Substitutions at a nanobody interface on a bacterial anti-sigma factor antagonist

Our target was an anti-sigma factor antagonist from an unclassified Marinomonas; proteins of this family bind anti-sigma factors and so help to release sigma factors for transcription. The sequence used may be a single domain of it.

Target sequence: MIMQTQYDEKKHALVIQIEGRFDFSCHKAFKDAYSSVESNCKFELDMTKVTYVDSSALGMLLLLRDYAGGDQGEIVLSHCNDAVEKILRIANFDRLFSLH

The binder was a nanobody, numbered sequentially along the chain.

Starting nanobody: QVQLVESGGGLVQAGGSLRLSCAASGRTFSINDMGWFRQAPGKEREFVAAINSEGNLLYYADSVKGRFTISRDNAKNTVYLQMNSLKPEDTAVYYCAATRTIPIRFYRPEEYDYWGQGTQVTVSS

Modelled complex:
């Protein structure tokens, strides 16, 4: 698992790119990534290279949402493959996150 | 107690590539987070890239996305910056930096405790 970020200070936005399995082994890296910027930043998770998600990944997304201010936060999950998107929609995460 | 020495800078044509190295000596390189910054004449030092101690969390400035790759080799106490598709605006002195503690904001120079001397990168059109 590799995690890359791009921070755009002018747009006040952080893009987090996750490669491979998004599971509990990512917990520290994911928390370090989103906590490296202010909680009122816009967050985009680029899921293009995500091959697998599990229940711990869903929990980590909820922790990001809590960091970003819950309903006040702006979080986009982009480029999810069909299997990942199906998991997210079954869990009703399309109500909590913007899926693109 | 951490000493950083950059190498690999030089003159290159636009579109070319360079690989910078930062050799670290002193205490436990493997626990430090590492970063690359750059400073063009008359400008403030700006963030380029950073990598955590495990090497699995990489940070990039938006301006270098897709062109630069940071990596580390903890066995050699070295961090690298592979710079591809170089542009004249990449011209700067590039500095390697390390923290004694885990920085909260990797993109801020004030989070880093140790700095190298810098290596000049010049990209001609």
């Amino acid at each position: 698992m590799i995690m890359q970020t791009q921070y755009d200070e002018k747009k006040h936005a952080l893009v987090i790119q996750i490669e491979g399995r998004f599971d509990f082994s990512c917990h520290k890296a994911f928390k370090d990534a989103y906590s490296s910027v202010e909680s009122n930043c816009k967050f985009e998770l680029d899921m293009t290279k995500v091959t697998y998600v599990d229940s711990s990944a869903l929990g980590m997304l909820l922790l990001l949402r809590d960091y970003a201010g819950g309903d006040q936060g702006e979080i986009v999950l982009s480029h999810c493959n069909d299997a990942v998107e199906k998991i997210l929609r079954i869990a009703n995460f399309d109500r909590l996150f913007s899926l693109h | 107690q951490v000493q950083l020495v950059e190498s690999g800078g030089g003159l290159v044509q636009a579109g070319g590539s360079l690989r910078l190295s930062c050799a670290a000596s002193g205490r436990t390189f493997s626990i430090n987070d590492m970063g690359w910054f750059r400073q063009a004449p008359g400008k403030e030092r700006e963030f380029v890239a950073a990598i955590n101690s495990e090497g699995n969390l990489l940070y990039y400035a938006d301006s270098v996305k897709g062109r630069f790759t940071i990596s580390r080799d903890n066995a050699k106490n070295t961090v690298y910056l592979q710079m591809n598709s170089l542009k004249p605006e990449d011209t700067a002195v590039y500095y390697c930096a390390a923290t004694r503690t885990i920085p909260i904001r990797f993109y801020r120079p004030e989070e880093y405790d140790y700095w190298g001397q810098g290596t000049q990168v010049t990209v001609s059109s």

The site joined two surfaces of the target: the strand from Ile2 to Asp8, and a helical region running from Lys28 to Ser36, with Val37 and Glu38 in the loop beyond. The nanobody's CDR2 lay along the strand. Its Asn56 and Leu58 made backbone hydrogen bonds there, while Leu57 packed on target Met3, Ala29, Asp32 and Ala33. Framework Tyr60 extended the backbone pairing, and CDR3 added Arg105 against Val37 and Tyr107 against Tyr7. One awkward spot was framework Asp62, close to the like-charged Asp8 of the target. Structures and effects alike were computed, from models and the scores of their interfaces; nothing was measured in the laboratory.

1. The first mutant carried Gly55Trp/Ile104Gln/Arg105Ser. In the template, Gly55 in CDR2 grazed target Ile2, Ile104 in CDR3 lightly met Ser35 and Ser36, and Arg105 packed on Val37. The triple substitution was predicted to diminish binding strongly, and the template stayed. The model gave no reliable placement for the new side chains. Loss of the long Arg105 side chain may have contributed, but the three changes cannot be separated.

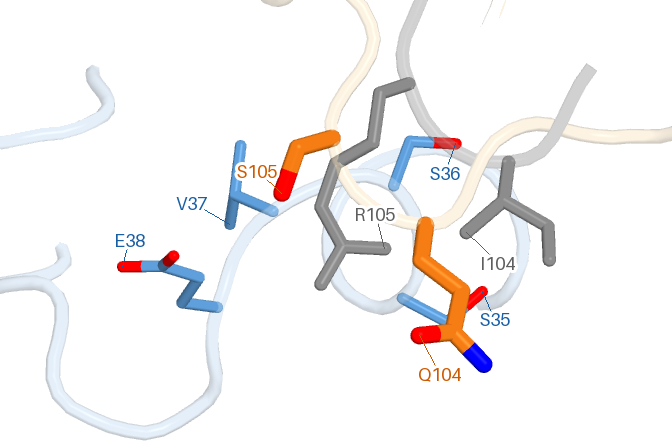
Close-up of Arg105Ser and Ile104Gln, with the old side chains gray, the new ones orange and target residues Ser35, Ser36, Val37 and Glu38 blue. These views use one predicted model apiece and draw its polar contacts as dashes; some don't hold up in repeat predictions, and the text doesn't count them.

2. Next came Leu57Arg/Tyr59Phe, both in CDR2. Leu57 sat among target Met3, Ala29, Asp32 and Ala33, and Tyr59 packed on Thr5. Predicted affinity decreased sharply, so this mutant was dropped. No dependable interface was modelled. A charged arginine probably suited the largely greasy surroundings of Leu57 poorly, although its partner substitution leaves that unproven.

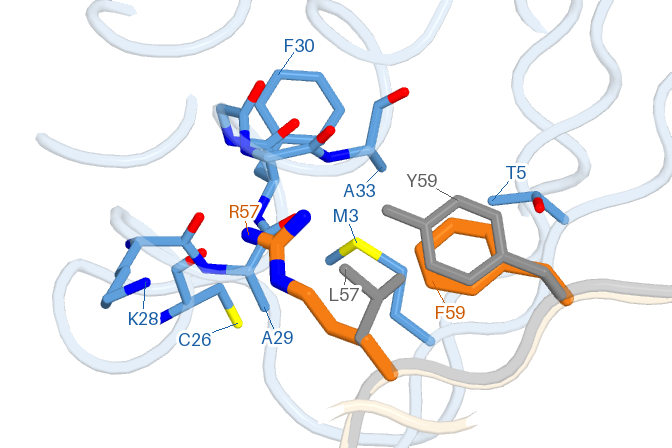
Close-up of Leu57Arg and Tyr59Phe, laid onto the earlier design's pose, near target Met3, Ala29, Asp32 and Ala33.

3. Tyr59Phe was then paired with Asn32Asp. Asn32, in CDR1, had no steady contact with the target; Tyr59 again packed on Thr5. This mutant was expected to enhance affinity, and it became the new template. Phe59 kept the packing on Thr5, and framework Asp62 gained a backbone hydrogen bond with target Tyr7. That extra pairing may have helped, but the contacts do not show which substitution mattered.

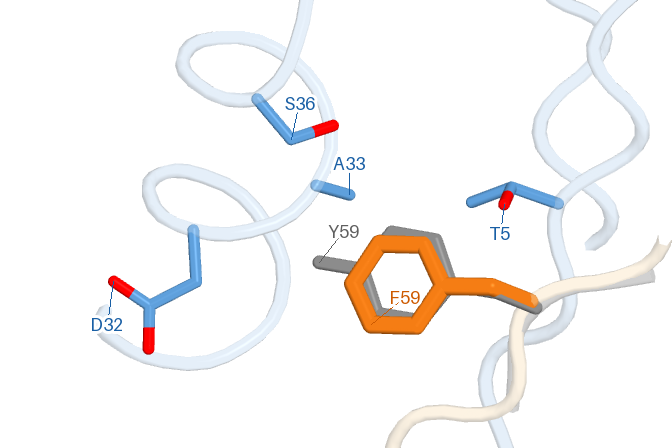
Close-up of Tyr59Phe beside target Thr5, Asp32, Ala33 and Ser36.

4. Leu58Ile was tested alone. Leu58, in the middle of CDR2, paired through its backbone with target Met3 and Thr5 while its side chain packed on Gln4. Computed binding went down by a large margin, and the template was kept. Yet Ile58 showed the same backbone bonds and the same packing. The contacts therefore do not explain the loss, even though the two side chains are alike in size and greasiness.

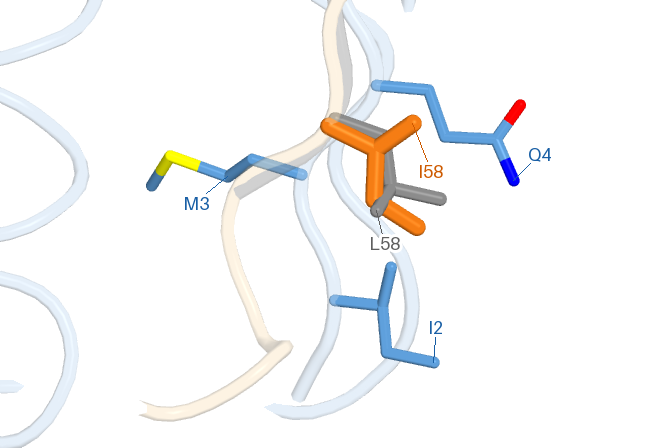
Close-up of Leu58Ile beside target Ile2, Met3 and Gln4.

5. Three neighbors in CDR3 changed together: Phe106Leu/Tyr107Asp/Arg108Glu. Phe106 packed on target Ser36, Tyr107 packed on Tyr7, and Arg108 had no steady contact. The mutant was predicted to destabilize the complex severely and was not carried forward. Its interface could not be modelled with confidence. Two aromatic rings had gone and two acids had arrived near a site that already held Asp8, Asp32 and Glu38, so repulsion is a plausible contributor.

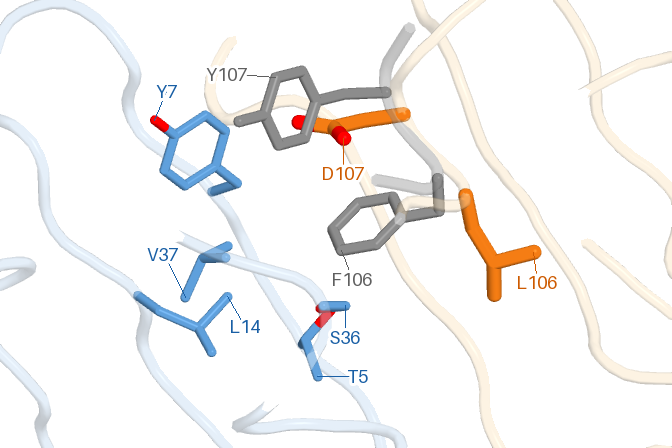
Close-up of Tyr107Asp and Phe106Leu, laid onto the earlier design's pose, near target Thr5, Tyr7, Ser36 and Val37.

6. Phe59Tyr/Tyr107Asn followed. It put the original tyrosine back at position 59, where Phe59 packed on Thr5, and replaced the CDR3 ring that lay on target Tyr7. Binding was predicted to diminish greatly; the template did not change. The contacts of this mutant were not reliably resolved. Asparagine is smaller and has no aromatic ring to offer Tyr7, which may have counted, but the pair was never split.

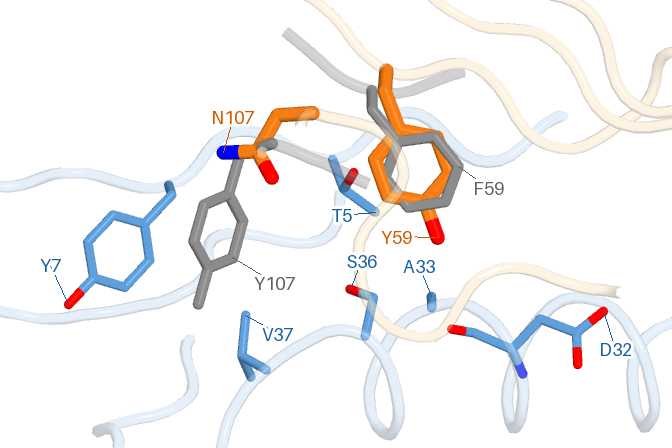
Close-up of Phe59Tyr and Tyr107Asn near target Thr5, Tyr7, Ser36 and Val37.

7. A lone CDR3 substitution, Phe106Arg, exchanged an aromatic side chain packed on target Ser36 for a long, positively charged one. The mutant was predicted to stabilize the complex, and it replaced the template. Arg106 formed a salt bridge with target Asp32. With no other edit present, the gain belongs to this position, and the pairing of opposite charges is its likeliest source.

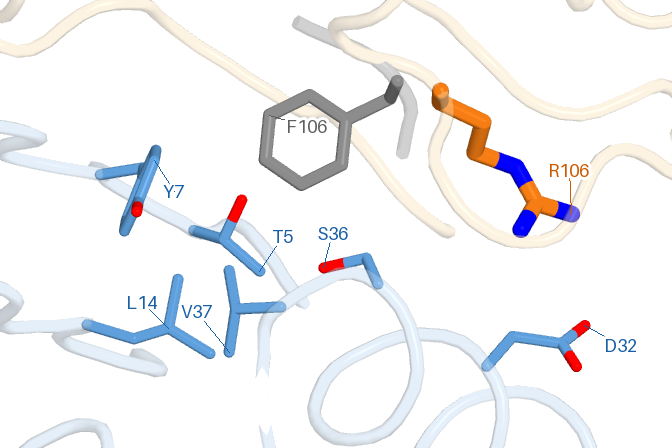
Close-up of Phe106Arg near target Asp32, Ser36 and Val37.

8. Phe59Tyr returned, now with Ile102Ser in CDR3. Phe59 packed on target Thr5 and Ser36, whereas Ile102 only skimmed Lys28. Together the substitutions were predicted to boost binding, and this mutant became the template. Tyr59 still packed on Thr5, Ser102 had no steady contact, and Tyr60 lost its packing on Gln4. Elsewhere Tyr107 gained a hydrogen bond to Thr5 and packing on Ser36. Those new contacts could account for the gain, but neither substitution can claim it.

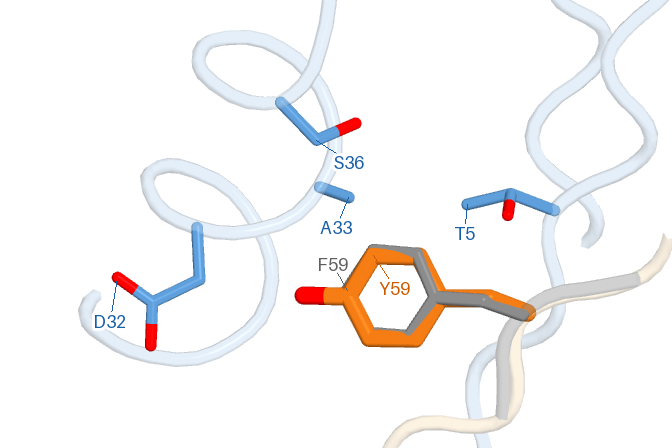
Close-up of Phe59Tyr beside target Thr5, Asp32, Ala33 and Ser36.

9. The next mutant combined Leu57Met in CDR2 with Arg108Tyr in CDR3. Leu57 packed on target Met3, Ala29, Asp32 and Ala33; Arg108 by now made a salt bridge with Glu38. Predicted affinity fell steeply, and the template remained. Met57 kept much of the packing and added Gln4, but Tyr108 made only light contact with Tyr7 and Ser36. The hydrogen bond from Arg105 to the backbone of Ser35 also vanished. Loss of the charge pair with Glu38 is a reasonable suspect, not an isolated cause.

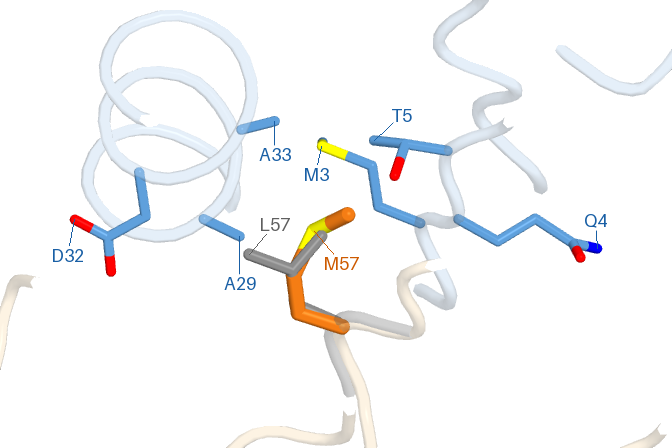
Close-up of Leu57Met near target Met3, Gln4, Ala29, Asp32 and Ala33.

10. Asn56Gly/Arg106Ser touched both loops. Asn56 in CDR2 held a backbone hydrogen bond with target Met3, and Arg106 in CDR3 lay loosely near Asp32 and Ser36. The mutant was expected to reduce affinity markedly, so it was set aside. Gly56 kept its backbone bond, and Tyr60 regained packing on Gln4. Ser106, however, reached only Ser36, and lightly. A short, uncharged side chain cannot pair with Asp32 as arginine can, which may explain part of the drop.

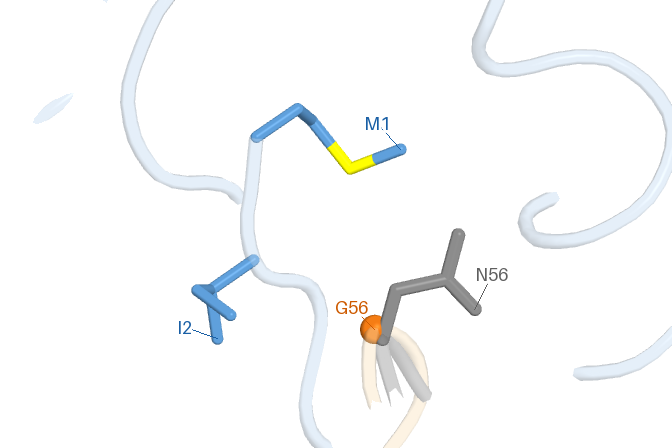
Close-up of Asn56Gly near target Met1 and Ile2.

11. Asn56Thr/Arg106Leu/Tyr107Trp came next. Asn56 had its backbone bond with Met3, Arg106 its light contacts with Asp32 and Ser36, and Tyr107 a hydrogen bond to Thr5 plus packing on Tyr7, Ser36 and Val37. The triple mutant was predicted to destabilize the complex heavily, leaving the template in place. Its new contacts were not modelled dependably. Leucine removed the positive charge facing Asp32, and tryptophan is bulkier than tyrosine; either could have hurt.

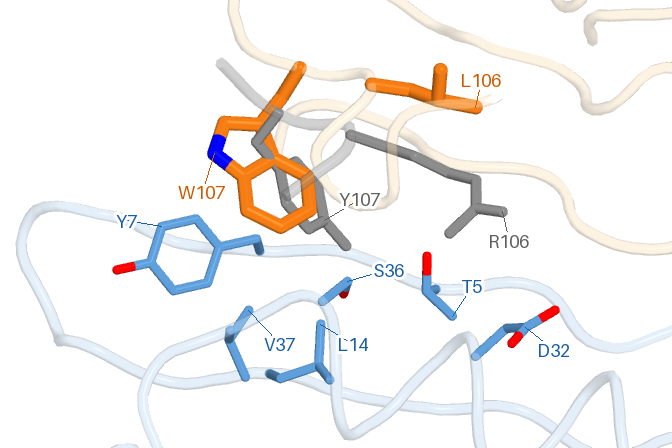
Close-up of Tyr107Trp and Arg106Leu near target Thr5, Tyr7, Asp32, Ser36 and Val37.

12. In CDR2, Gly55Thr was joined by Leu58Pro. Gly55 brushed target Ile2, while Leu58 combined backbone bonds to Met3 and Thr5 with packing on Gln4. Computed binding dropped far below the template, which was retained. No trustworthy interface emerged. Proline is limited in backbone hydrogen bonding, so it was probably a poor choice beside the strand, though Gly55Thr may have contributed.

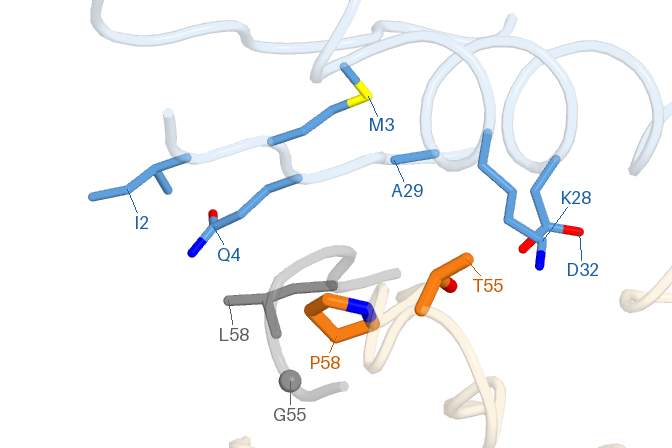
Close-up of Leu58Pro and Gly55Thr near target Ile2, Met3 and Gln4.

13. Leu57Tyr/Ile104Phe introduced two aromatic rings. Leu57 was packed against target Met3, Ala29, Asp32 and Ala33, and Ile104 lightly met Ser35 and Ser36. Binding was predicted to weaken by a wide margin, and the mutant was rejected. The modelled contacts were too uncertain to read. Both new side chains are larger than the old ones, and crowding is one possible reason.

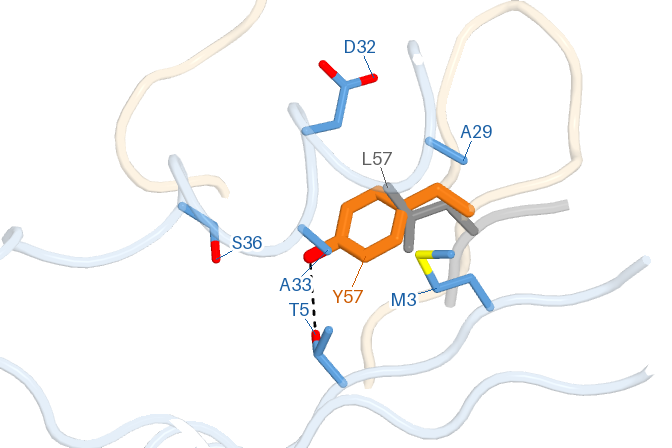
Close-up of Leu57Tyr near target Met3, Ala29, Asp32 and Ala33.

14. Tyr59Glu stood alone, replacing the CDR2 ring that packed on target Thr5. It was predicted to diminish binding severely, and the template held. Glu59 made only slight contact with Thr5 and Ser36. Leu58 gained packing on Ile2, but Leu57 lost Ala29, and the backbone bonds of Tyr60 and Asp62 with Tyr7 disappeared. An acidic side chain probably could not replace the ring's packing.

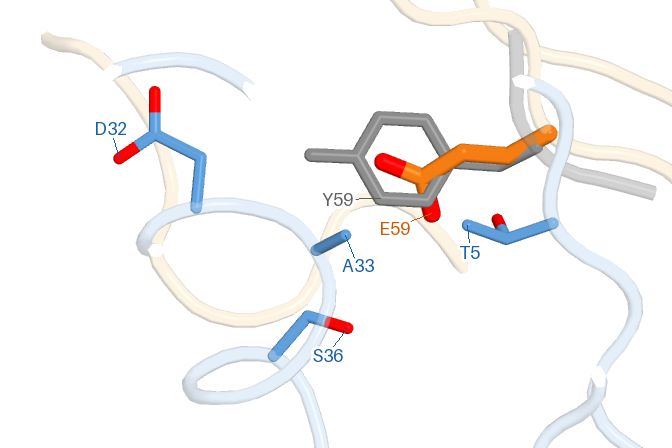
Close-up of Tyr59Glu beside target Thr5, Asp32, Ala33 and Ser36.

15. Three substitutions followed: Phe29Ser in CDR1, Tyr59Phe in CDR2 and Thr99Ser in CDR3. Tyr59 packed on target Thr5; positions 29 and 99 had no steady contact. Predicted affinity increased, and this mutant became the template. Phe59 packed on Ser36 as well as Thr5, while Ser29 and Ser99 still made no steady contact. The wider packing of Phe59 may have helped, but the benefit cannot be assigned to it alone.

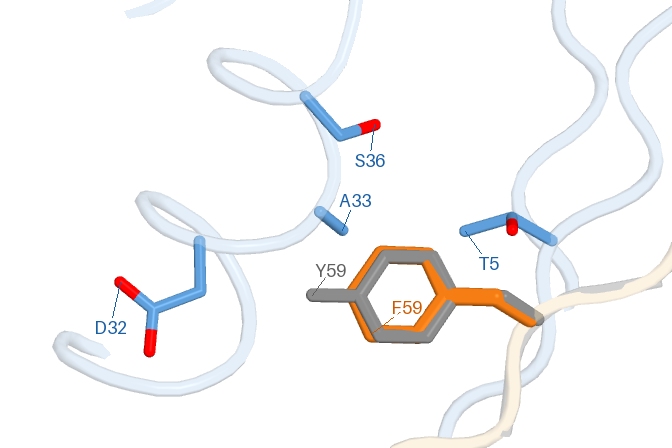
Close-up of Tyr59Phe beside target Thr5, Asp32, Ala33 and Ser36.

16. Leu58Ser/Tyr107Ser placed a small polar side chain in each of two loops. Leu58 paired with Met3 and Thr5 and packed on Gln4; Tyr107 packed on Tyr7, Ser36 and Val37. The complex was predicted to be strongly destabilized, and the template was unchanged. Ser58 kept the backbone bonds without the packing, and Ser107 had no steady contact. Tyr60 and Asp62 also lost their backbone bonds with Tyr7. Serine was likely too small to fill either place.

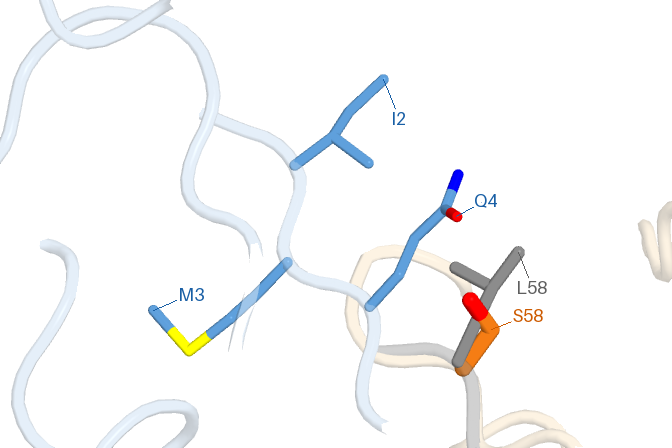
Close-up of Leu58Ser beside target Ile2, Met3 and Gln4.

17. Arg106Phe, a single substitution, replaced the CDR3 arginine that packed on target Asp32 and formed a salt bridge with it. Computed binding went down by a large amount, so the template stood. Phe106 packed on Ser36 instead. Pro103 gained packing on Asp32, and Phe59 on Ala33, but Arg105 lost its contacts with Ser35 and Val37. An uncharged ring could not replace the charge pairing, the likeliest reason for the fall.

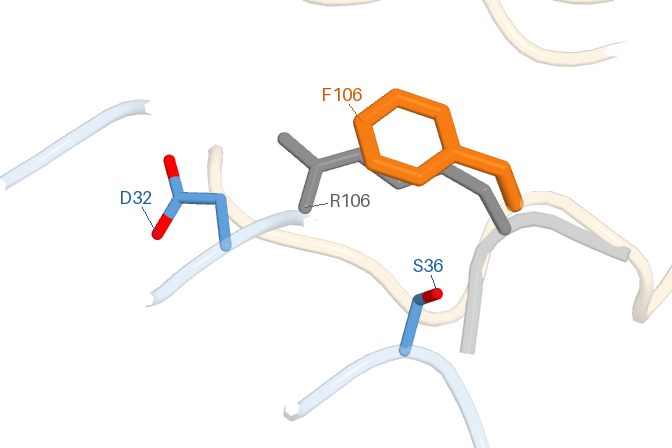
Close-up of Arg106Phe beside target Asp32 and Ser36.

The best design overall was the mutant from the fifteenth trial. Relative to the start it carried Phe29Ser/Asn32Asp/Tyr59Phe/Thr99Ser/Ile102Ser/Phe106Arg, and its computed binding was far better.

Final nanobody: QVQLVESGGGLVQAGGSLRLSCAASGRTSSIDDMGWFRQAPGKEREFVAAINSEGNLLFYADSVKGRFTISRDNAKNTVYLQMNSLKPEDTAVYYCAASRTSPIRRYRPEEYDYWGQGTQVTVSS

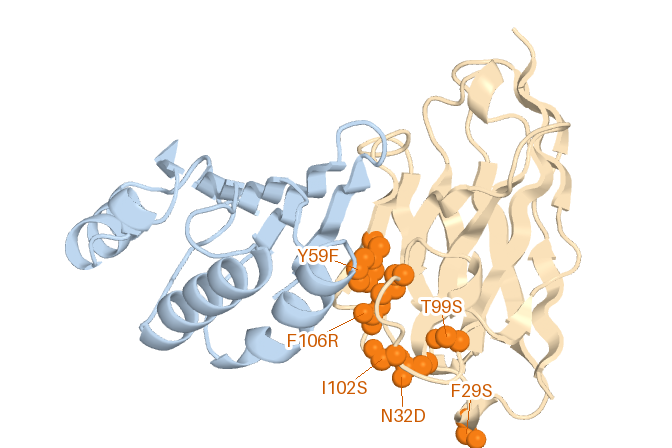
The whole final complex, with the target pale blue, the nanobody pale orange and the side chains that differ from the start shown as orange spheres.

What, then, did this target want from a binder? The predictions favored a CDR2 that pairs with the strand through its backbone at positions 56 and 58, with leucine kept at 58: isoleucine alone was costly, and proline and serine failed in company. Leucine was also the safest choice at 57, beside Met3 and the helix; arginine, methionine and tyrosine all failed there, though never alone. Position 59 favored an aromatic ring over glutamate, but phenylalanine and tyrosine each appeared in improved mutants, so the choice between them remained open.

In CDR3, the clearest lesson was arginine at 106, facing Asp32: single substitutions in both directions agreed. Tyrosine at 107 seemed worth keeping against Tyr7, Ser36 and Val37, and arginine at 108 offered a charge partner for Glu38, but the evidence at both came only from combined edits. The same doubt covered Arg105. The predictions advise against acidic side chains at this already acidic surface, and against giving up the ring at 59 or the positive charge at 106.